# Substitutions in a minibinder against an archaeal IrrE N-terminal-like domain-containing protein

Target, an IrrE N-terminal-like domain-containing protein from Archaea: MNGVRINRRLGSGLKAITQVFPGLDSDPGFRAIFNDGLRPKVLAETRVHLVPEDTYAYIDDERGNVVLGLEYLRTGDERTLYLDILHELVHIRQWHEGKELWDRRFAYVDRPTEIEAYRVAVASARELGMSDREISDYLRVEWTSRTEHERLCRHLGVKSPESRAH

Starting binder: MTKLEKLLAAMLFEFIDEEGLTIDEAVDAVEKRHGQVFDMVAFAVLGKSAVEEDVPEVKEYMKKFAKSLQ

Computed backbone of the complex, before any changes:
């Protein structure tokens, strides 16, 4: 994330990735997500849809775009925003590959597409020098239970607070 | 309304008002086209992730939610 900035002053609407995250196109974490053929297409065509609703980050599966809440962009923790955009961009790659993003044969934390996206985010978190506690806190997703959080950490090789109960 | 309820309402009523979908069709569209939002709603309803057998219960909640706003 050195050289990646966050433009916290944008209004609602469809923005280029680099309008929202200046310097992300040169970031090694970003560049590793997309091969040389796909990366220019994503940079040119994929949008970050900045929305007024109070939300975090997710995918518009119809259009193949990232959706990001304006309040989150304005006030969110810099590292968390960076890891979230990498996570969602793995889903953009998966979308271009024609993968089933929402395979409900699996619980959220067991879904292969989520595990793949979290592996990329965790690898980048480790490159930032984040501790297992800090990474475990990042992985504490609001739409999962504590048991599901523990299982996600196990999938990703991250030591969680729940594991100490045994 | 909660943050998630405001997001869900905006999404459902865009489908209903702009695409002319029925409530049932709009709920299906959220599940198919905005699966992460569906996952968030599923957690609010179930206290856990939804798998295939849980989907009807989550959709029933979303239909009742949409009807309550009309």
């Amino acid at each position: 994330m050195n050289g990646v900035r966050i433009n916290r002053r944008l209004g609602s609407g469809l923005k280029a990735i680099t309008q929202v995250f200046p310097g992300l196109d040169s970031d090694p974490g970003f560049r590793a997500i997309f091969n040389d053929g796909l990366r220019p297409k994503v940079l040119a065509e994929t949008r970050v849809h900045l929305v007024p609703e109070d939300t975090y980050a997710y995918i518009d599966d119809e259009r193949g775009n990232v959706v990001l809440g304006l309040e989150y962009l304005r006030t969110g923790d810099e590292r968390t925003l960076y890891l979230d955009i990498l996570h969602e961009l793995v889903h953009i790659r998966q979308w271009h590959e024609g993968k089933e993003l929402w395979d409900r044969r699996f619980a959220y934390v067991d879904r292969p597409t989520e595990i793949e996206a979290y592996r990329v985010a965790v690898a980048s978190a480790r490159e930032l020098g984040m501790s297992d506690r800090e990474i475990s806190d990042y992985l504490r997703v609001e739409w999962t239970s504590r048991t599901e959080h523990e299982r996600l950490c196990r999938h990703l090789g991250v030591k969680s607070p729940e594991s100490r109960a045994h | 309304m909660t943050k998630l309820e405001k997001l869900l309402a905006a999404m459902l009523f865009e489908f209903i008002d702009e695409e002319g979908l029925t409530i049932d069709e709009a709920v299906d569209a959220v599940e198919k086209r905005h699966g992460q939002v569906f996952d968030m709603v599923a957690f609010a309803v179930l206290g856990k992730s939804a798998v295939e057998e849980d989907v009807p219960e989550v959709k029933e909640y979303m239909k009742k939610f949409a009807k309550s706003l009309q």

All structures and effects described here were predicted by computation and judged at the binding interface, with nothing measured experimentally.

## Binder helices 2 and 3 and their neighboring loops

Mutant 1 changed R to K at position 33, in helix 2. R33 formed a salt bridge with target E62 and a backbone hydrogen bond with target D61. The substitution was predicted to be neutral, so the starting design remained the running best. Lysine kept both interactions, suggesting that either long, positive side chain suited this acidic loop.

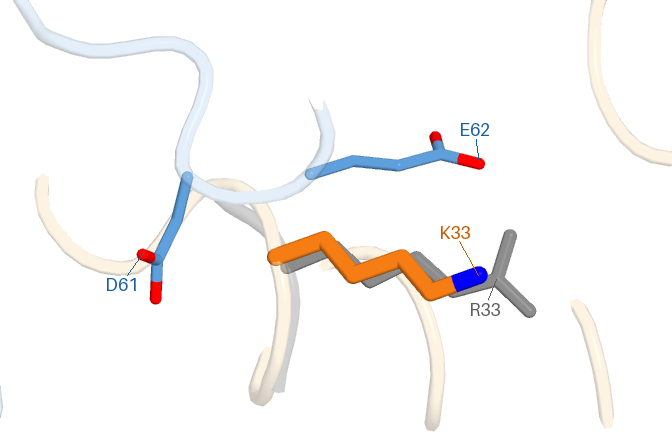
R to K at position 33 beside target D61 and E62, with the old side chain gray, the new one orange and target residues blue. Only one of the repeated predictions is pictured each time, with dashes for its possible hydrogen bonds; the description keeps to bonds found in a majority of the models.

Mutant 2 changed F to Y at position 43, where helix 3 rested against the target loop from E142 to S145. Computed binding hardly moved, and F43 stayed. Tyrosine touched only W143 and T144 of that loop, so an aromatic ring against these residues may have been sufficient.

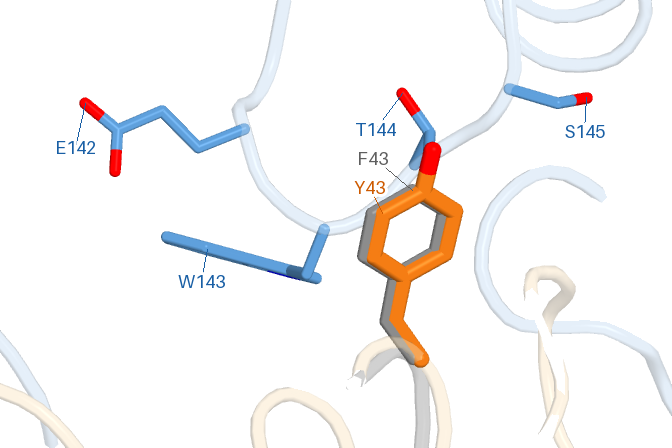
F to Y at position 43, with target E142, W143, T144 and S145.

Mutant 3 combined H to R at position 34, F to A at position 43 and K to Y at position 48. The loop residue H34 lay against target D60, F43 covered the target's W143 loop, and K48, in another loop, grazed target E148. This mutant was predicted to bind far more weakly and was dropped. It could not be placed reliably on the target. Losing the ring at position 43 was a plausible cause, but the three effects could not be separated.

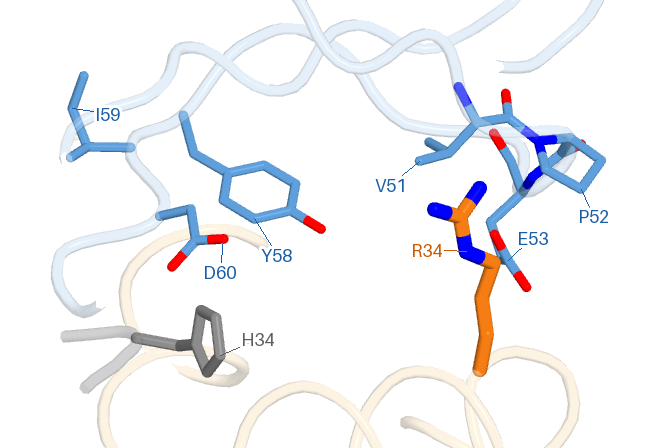
H to R at position 34, overlaid on the running best's pose near target E53, Y58 and D60.

Mutant 4 changed G to M at position 35, at the start of helix 3, where the glycine backbone hydrogen-bonded to target R104. The calculation strongly disfavored it, and glycine was retained. No dependable binding geometry emerged. The helix may have approached the target too closely to leave room for a long side chain, or needed a backbone shape that glycine adopts most easily.

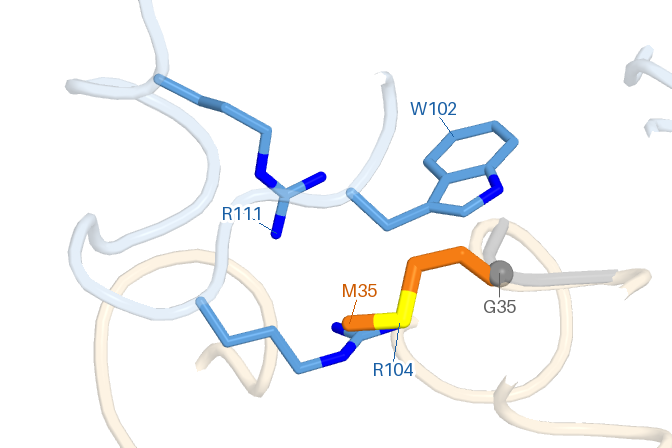
G to M at position 35, overlaid on the running best's pose near target W102, R104 and R111.

Mutant 5 changed F to M at position 43, putting a flexible chain where the ring had met target residues E142 to S145. Computed binding went down, so F43 remained. Methionine touched target W143 and T144, and elsewhere binder R33 lost its backbone bond to target D61. Since tyrosine had made the same local contacts without a penalty, the flat aromatic surface was probably what mattered.

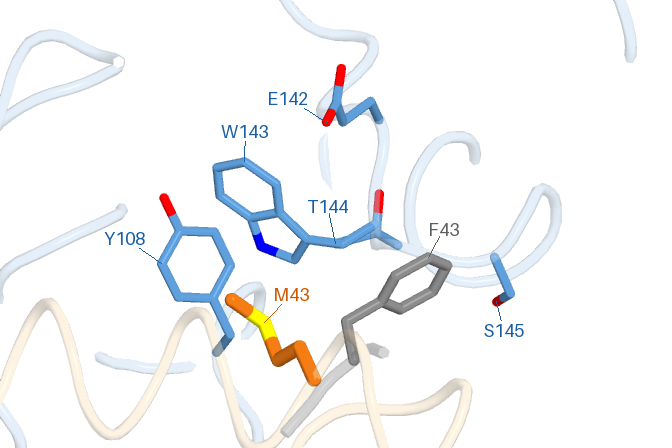
F to M at position 43, with target Y108 and E142 to S145.

## Around target R104 and Y108

Mutant 6 changed V to D at position 51, a loop residue that only brushed target R104, F106 and A107. It was predicted to be deleterious and was set aside. Aspartate formed no salt bridge with R104, while binder S49 and E52 lost their backbone hydrogen bonds to target E148 and R104, respectively. The charged group may have shifted the loop, disturbing neighbors that did more at the interface.

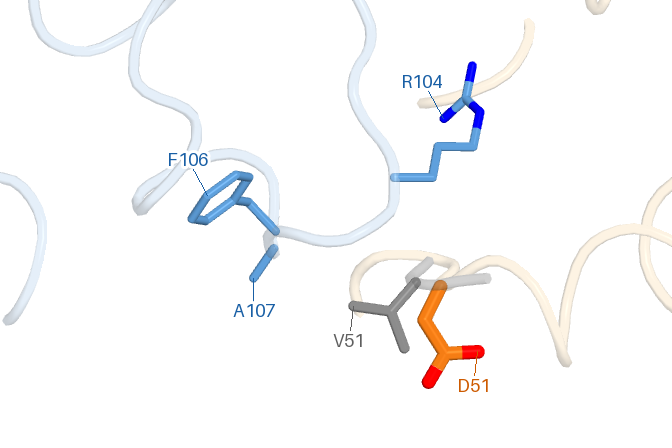
V to D at position 51, with target R104, F106 and A107.

Mutant 7 changed F to Y at position 38, a helix 3 residue lying against target R104. The added hydroxyl was predicted to weaken binding, and phenylalanine was kept. Tyrosine still met R104, but that arginine now bonded to the backbone of binder E31 instead of G35, and binder S49 lost its packing against target Y108. The hydroxyl may have nudged the arginine into a less useful position.

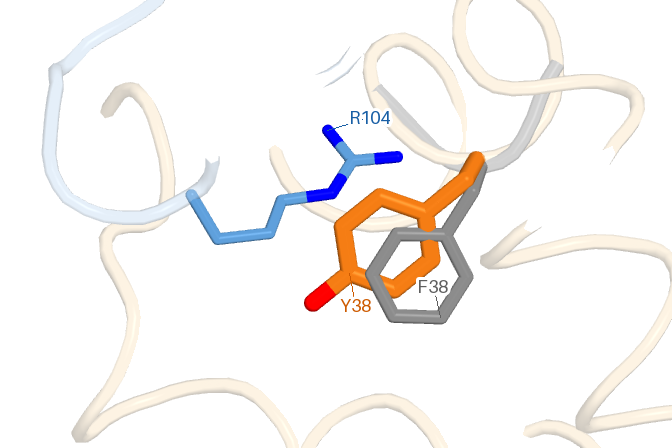
F to Y at position 38, with target R104.

Mutant 8 combined K to E at position 3, D to L at position 39 and E to M at position 52. K3 in helix 1 formed a salt bridge with target D54, and D39 in helix 3 paired with target R104 and R111. E52 in helix 4 leaned on R104 and bonded to its backbone. Computed binding fell sharply, and the set was discarded. No trustworthy complex was obtained. Each substitution removed a charge complementary to the target, a likely cost that could not be assigned to any one of them.

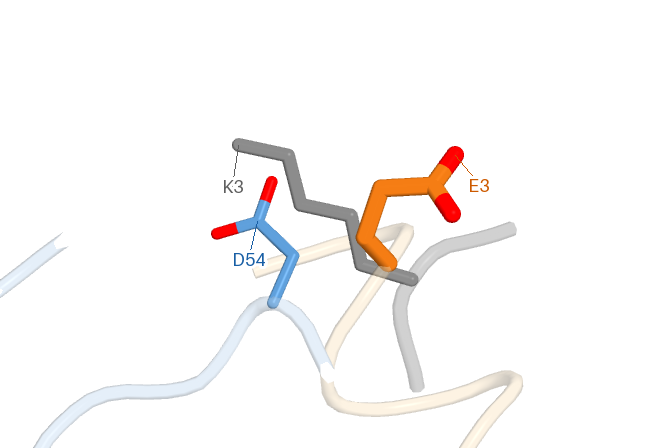
K to E at position 3, overlaid on the running best's pose near target D54.

Mutant 9 changed E to F at position 52, where glutamate lay along target R104 and shared a backbone hydrogen bond with it. The calculation disfavored this substitution, so E52 stayed. Phenylalanine preserved both contacts and reached target R105, but binder S49 lost hydrogen bonds to target Y108 and E148. The extra packing apparently did not repay the disturbed loop or the loss of negative charge beside two arginines.

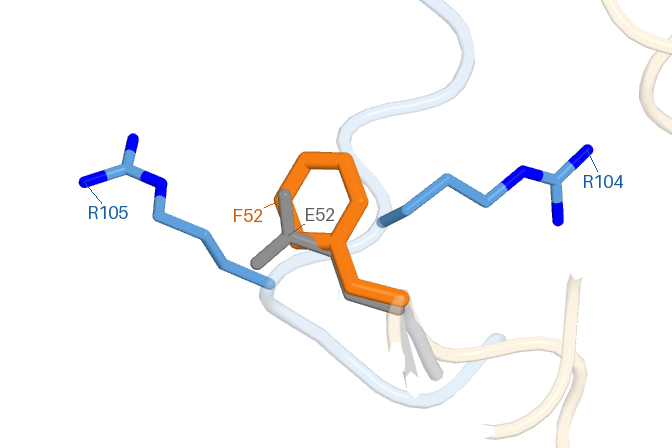
E to F at position 52, with target R104 and R105.

Mutant 10 changed S to P at position 49. This loop serine nestled against target A107 and Y108, hydrogen-bonded to the Y108 backbone, and engaged target E148 through both backbone and side chain. Much weaker binding was predicted, and serine was retained. Proline kept only the packing against Y108. It has neither a hydroxyl nor a backbone NH, which probably explained the loss of the hydrogen bonds.

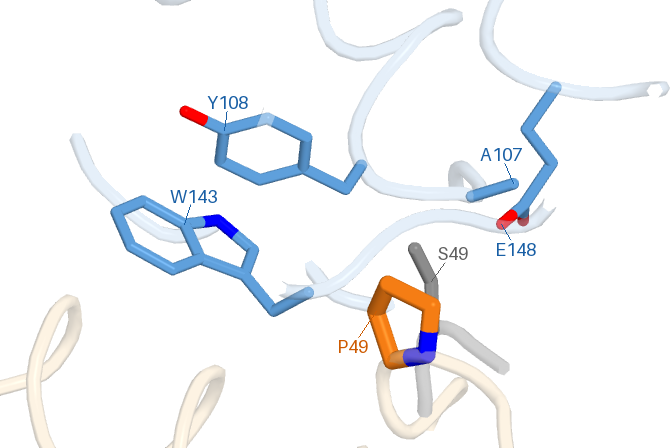
S to P at position 49, with target A107, Y108, W143 and E148.

Mutant 11 changed D to Q at position 39, where aspartate bridged target R104 and R111 and touched Y108. The substitution was predicted to be highly deleterious, leaving the starting design as the running best. The binder's placement became uncertain. Glutamine can form hydrogen bonds but is longer and uncharged, so the arginine pair seemed to require a compact, negative partner.

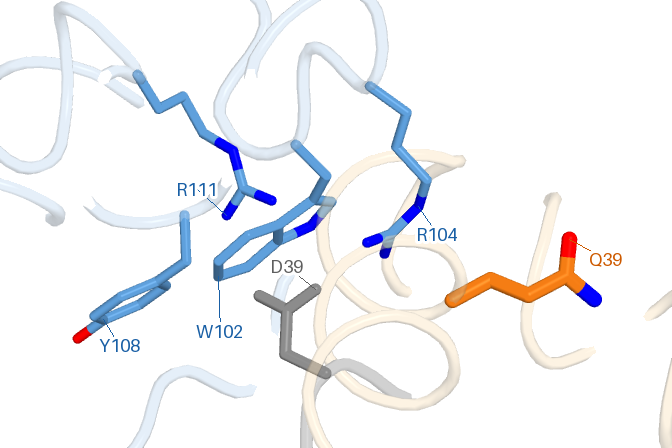
D to Q at position 39, overlaid on the running best's pose near target R104, Y108 and R111.

## The target strand carrying Y58

Mutant 12 changed L to Y at position 7, where helix 1 contacted target E53 and Y58. It was predicted to bind more tightly and became the running best. Tyrosine kept those contacts, reached target T55 and hydrogen-bonded to Y58. Binder H34 also gained a hydrogen bond to Y58, while binder M11 lost touch with it. The added polar interactions around this strand probably supplied the gain.

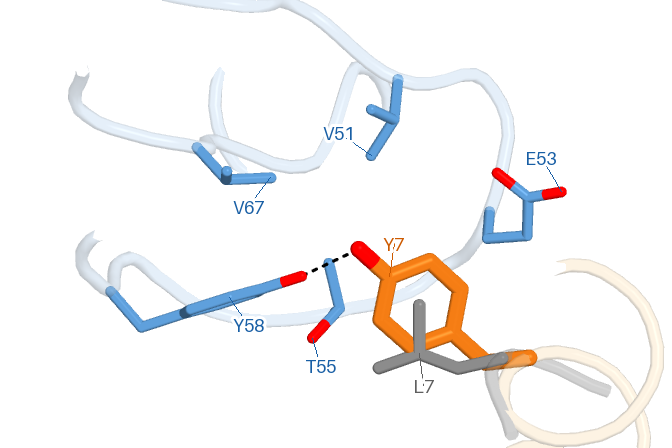
L to Y at position 7, with target E53, T55 and Y58.

Mutant 13 added A to K at position 29, H to Y at position 34 and A to P at position 50. A29 in helix 2 had no lasting target contact, H34 met target Y58 and D60, and the loop residue A50 skimmed target R104 and F106. Computed binding went up, and all three entered the running best.

K29 formed a salt bridge with target E62, Y34 lay against Y58 and D60 without histidine's hydrogen bond, and P50 remained peripheral. Binder E31 and R33 gained salt bridges with target R104 and D60, respectively. Better charge pairing, a larger ring or a stiffer loop could each have contributed, but none was tested alone.

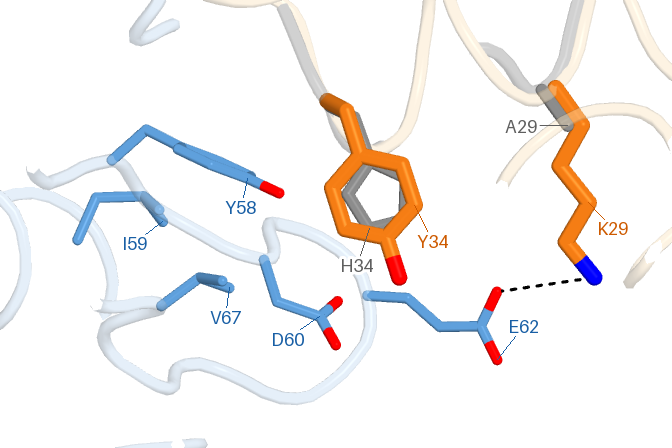
H to Y at position 34 and A to K at position 29, with target Y58, D60 and E62.

Mutant 14 changed Y to L at position 7, restoring the starting residue. In the running best, Y7 touched target E53, T55 and Y58 but no longer hydrogen-bonded to Y58. The reversal was predicted to strengthen binding and was carried forward. Leucine touched only E53, so the contacts did not explain the gain. The preference at position 7 apparently depended on its surroundings, perhaps because binder Y34 now lay against the same target tyrosine.

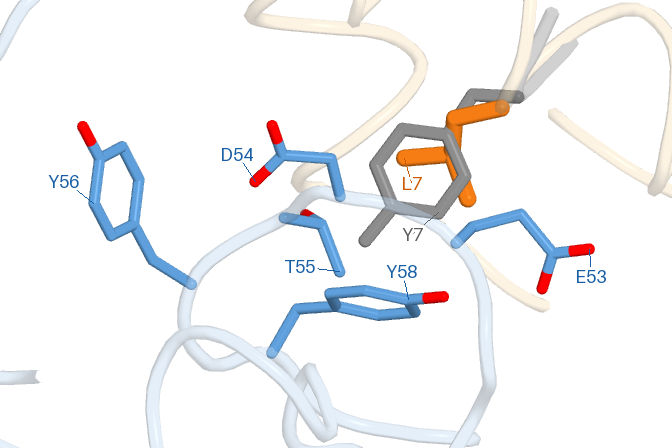
Y to L at position 7, with target E53, T55 and Y58.

## The target loops carrying R104, W143 and E62

Mutant 15 changed V to Y at position 55, a helix 4 residue in contact with target R104. Computed binding was essentially unchanged, so valine stayed. Tyrosine also met R104, and binder V51 gained contact with target A107, but binder F38 lost its packing against R104 and D39 its salt bridge to it. These gains and losses may have offset each other.

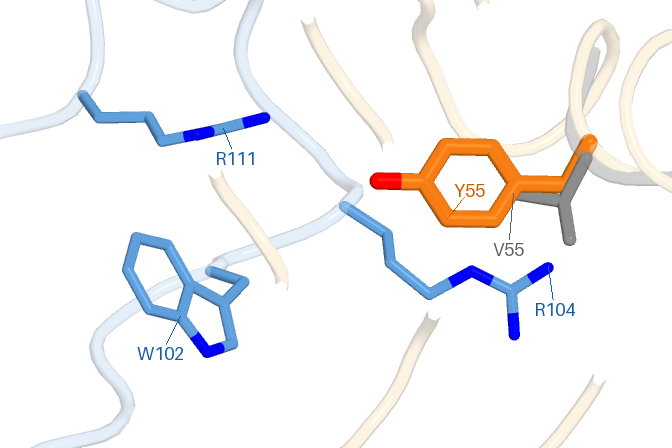
V to Y at position 55, with target W102, R104 and R111.

Mutant 16 repeated F to Y at position 43, where phenylalanine now covered target W143, T144 and S145. The calculation neither favored nor disfavored it, and F43 was kept. Tyrosine again contacted W143 and T144, supporting the inference that either ring served here.

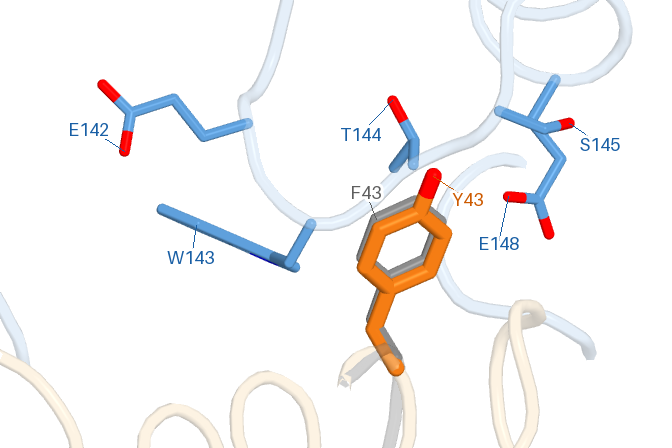
F to Y at position 43, with target E142 to S145 and E148.

Mutant 17 combined I to L at position 16, R to H at position 33 and M to Q at position 40. I16 in helix 1 made no persistent target contact, and M40 in helix 3 touched target W143. R33 formed salt bridges with target D60 and E62 but sat near the target's positive R63. The combination was predicted to be neutral and was not adopted.

L16 stayed off the interface, and Q40 still met W143. H33 gave up the salt bridges but avoided the repulsion and added a hydrogen bond to target D61, while binder Y34 gained bonds to target D60 and R63. The exchanges plausibly balanced out.

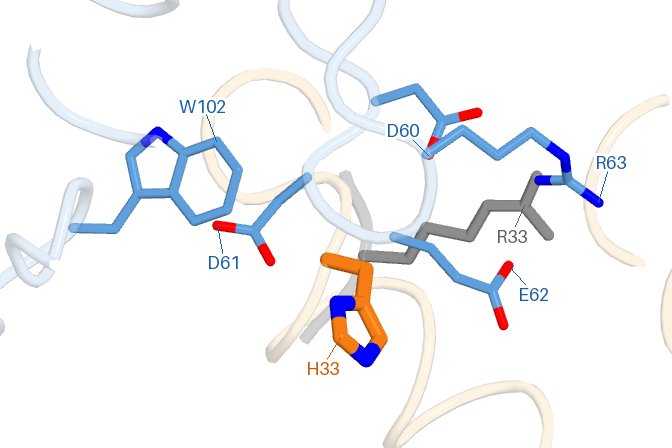
R to H at position 33, with target D60, D61, E62 and R63.

## The interface as a whole

The best design overall was mutant 14: MTKLEKLLAAMLFEFIDEEGLTIDEAVDKVEKRYGQVFDMVAFAVLGKSPVEEDVPEVKEYMKKFAKSLQ

It was predicted to bind far more tightly than the start, from which it differed by A to K at position 29, H to Y at position 34 and A to P at position 50.

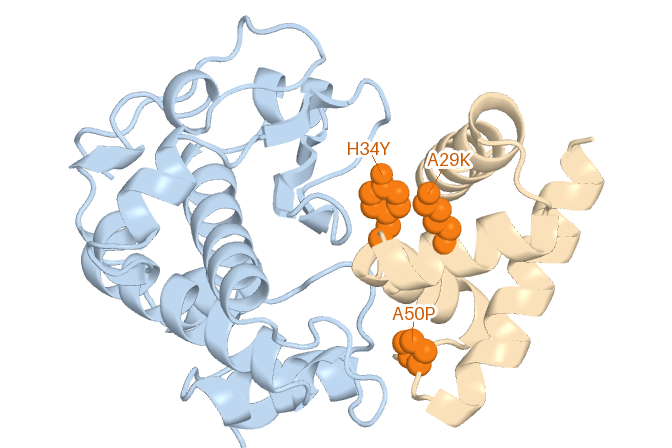
The final complex, with the target pale blue, the binder pale orange and side chains that differ from the start as orange spheres.

Against this target, the predictions favored a binder with aspartate at position 39 facing target R104 and R111, glycine at position 35, and serine at position 49 hydrogen-bonding to target Y108 and E148. The single substitutions tried at these sites carried the largest computed penalties. Position 43 did best with an aromatic ring against target W143, while phenylalanine at 38, valine at 51 and glutamate at 52 were preferred around target R104.

Along the target stretch from Y58 to E62, the calculation favored lysine at 29 and tyrosine at 34, as a set with the more distant proline at 50. With those present, leucine was preferred to tyrosine at 7. Positions 33 and 55 tolerated the alternatives tried. The predictions argued against neutralizing position 39, adding bulk at 35, removing the ring at 43 or disturbing the contacts of binder S49, even in exchange for new packing nearby.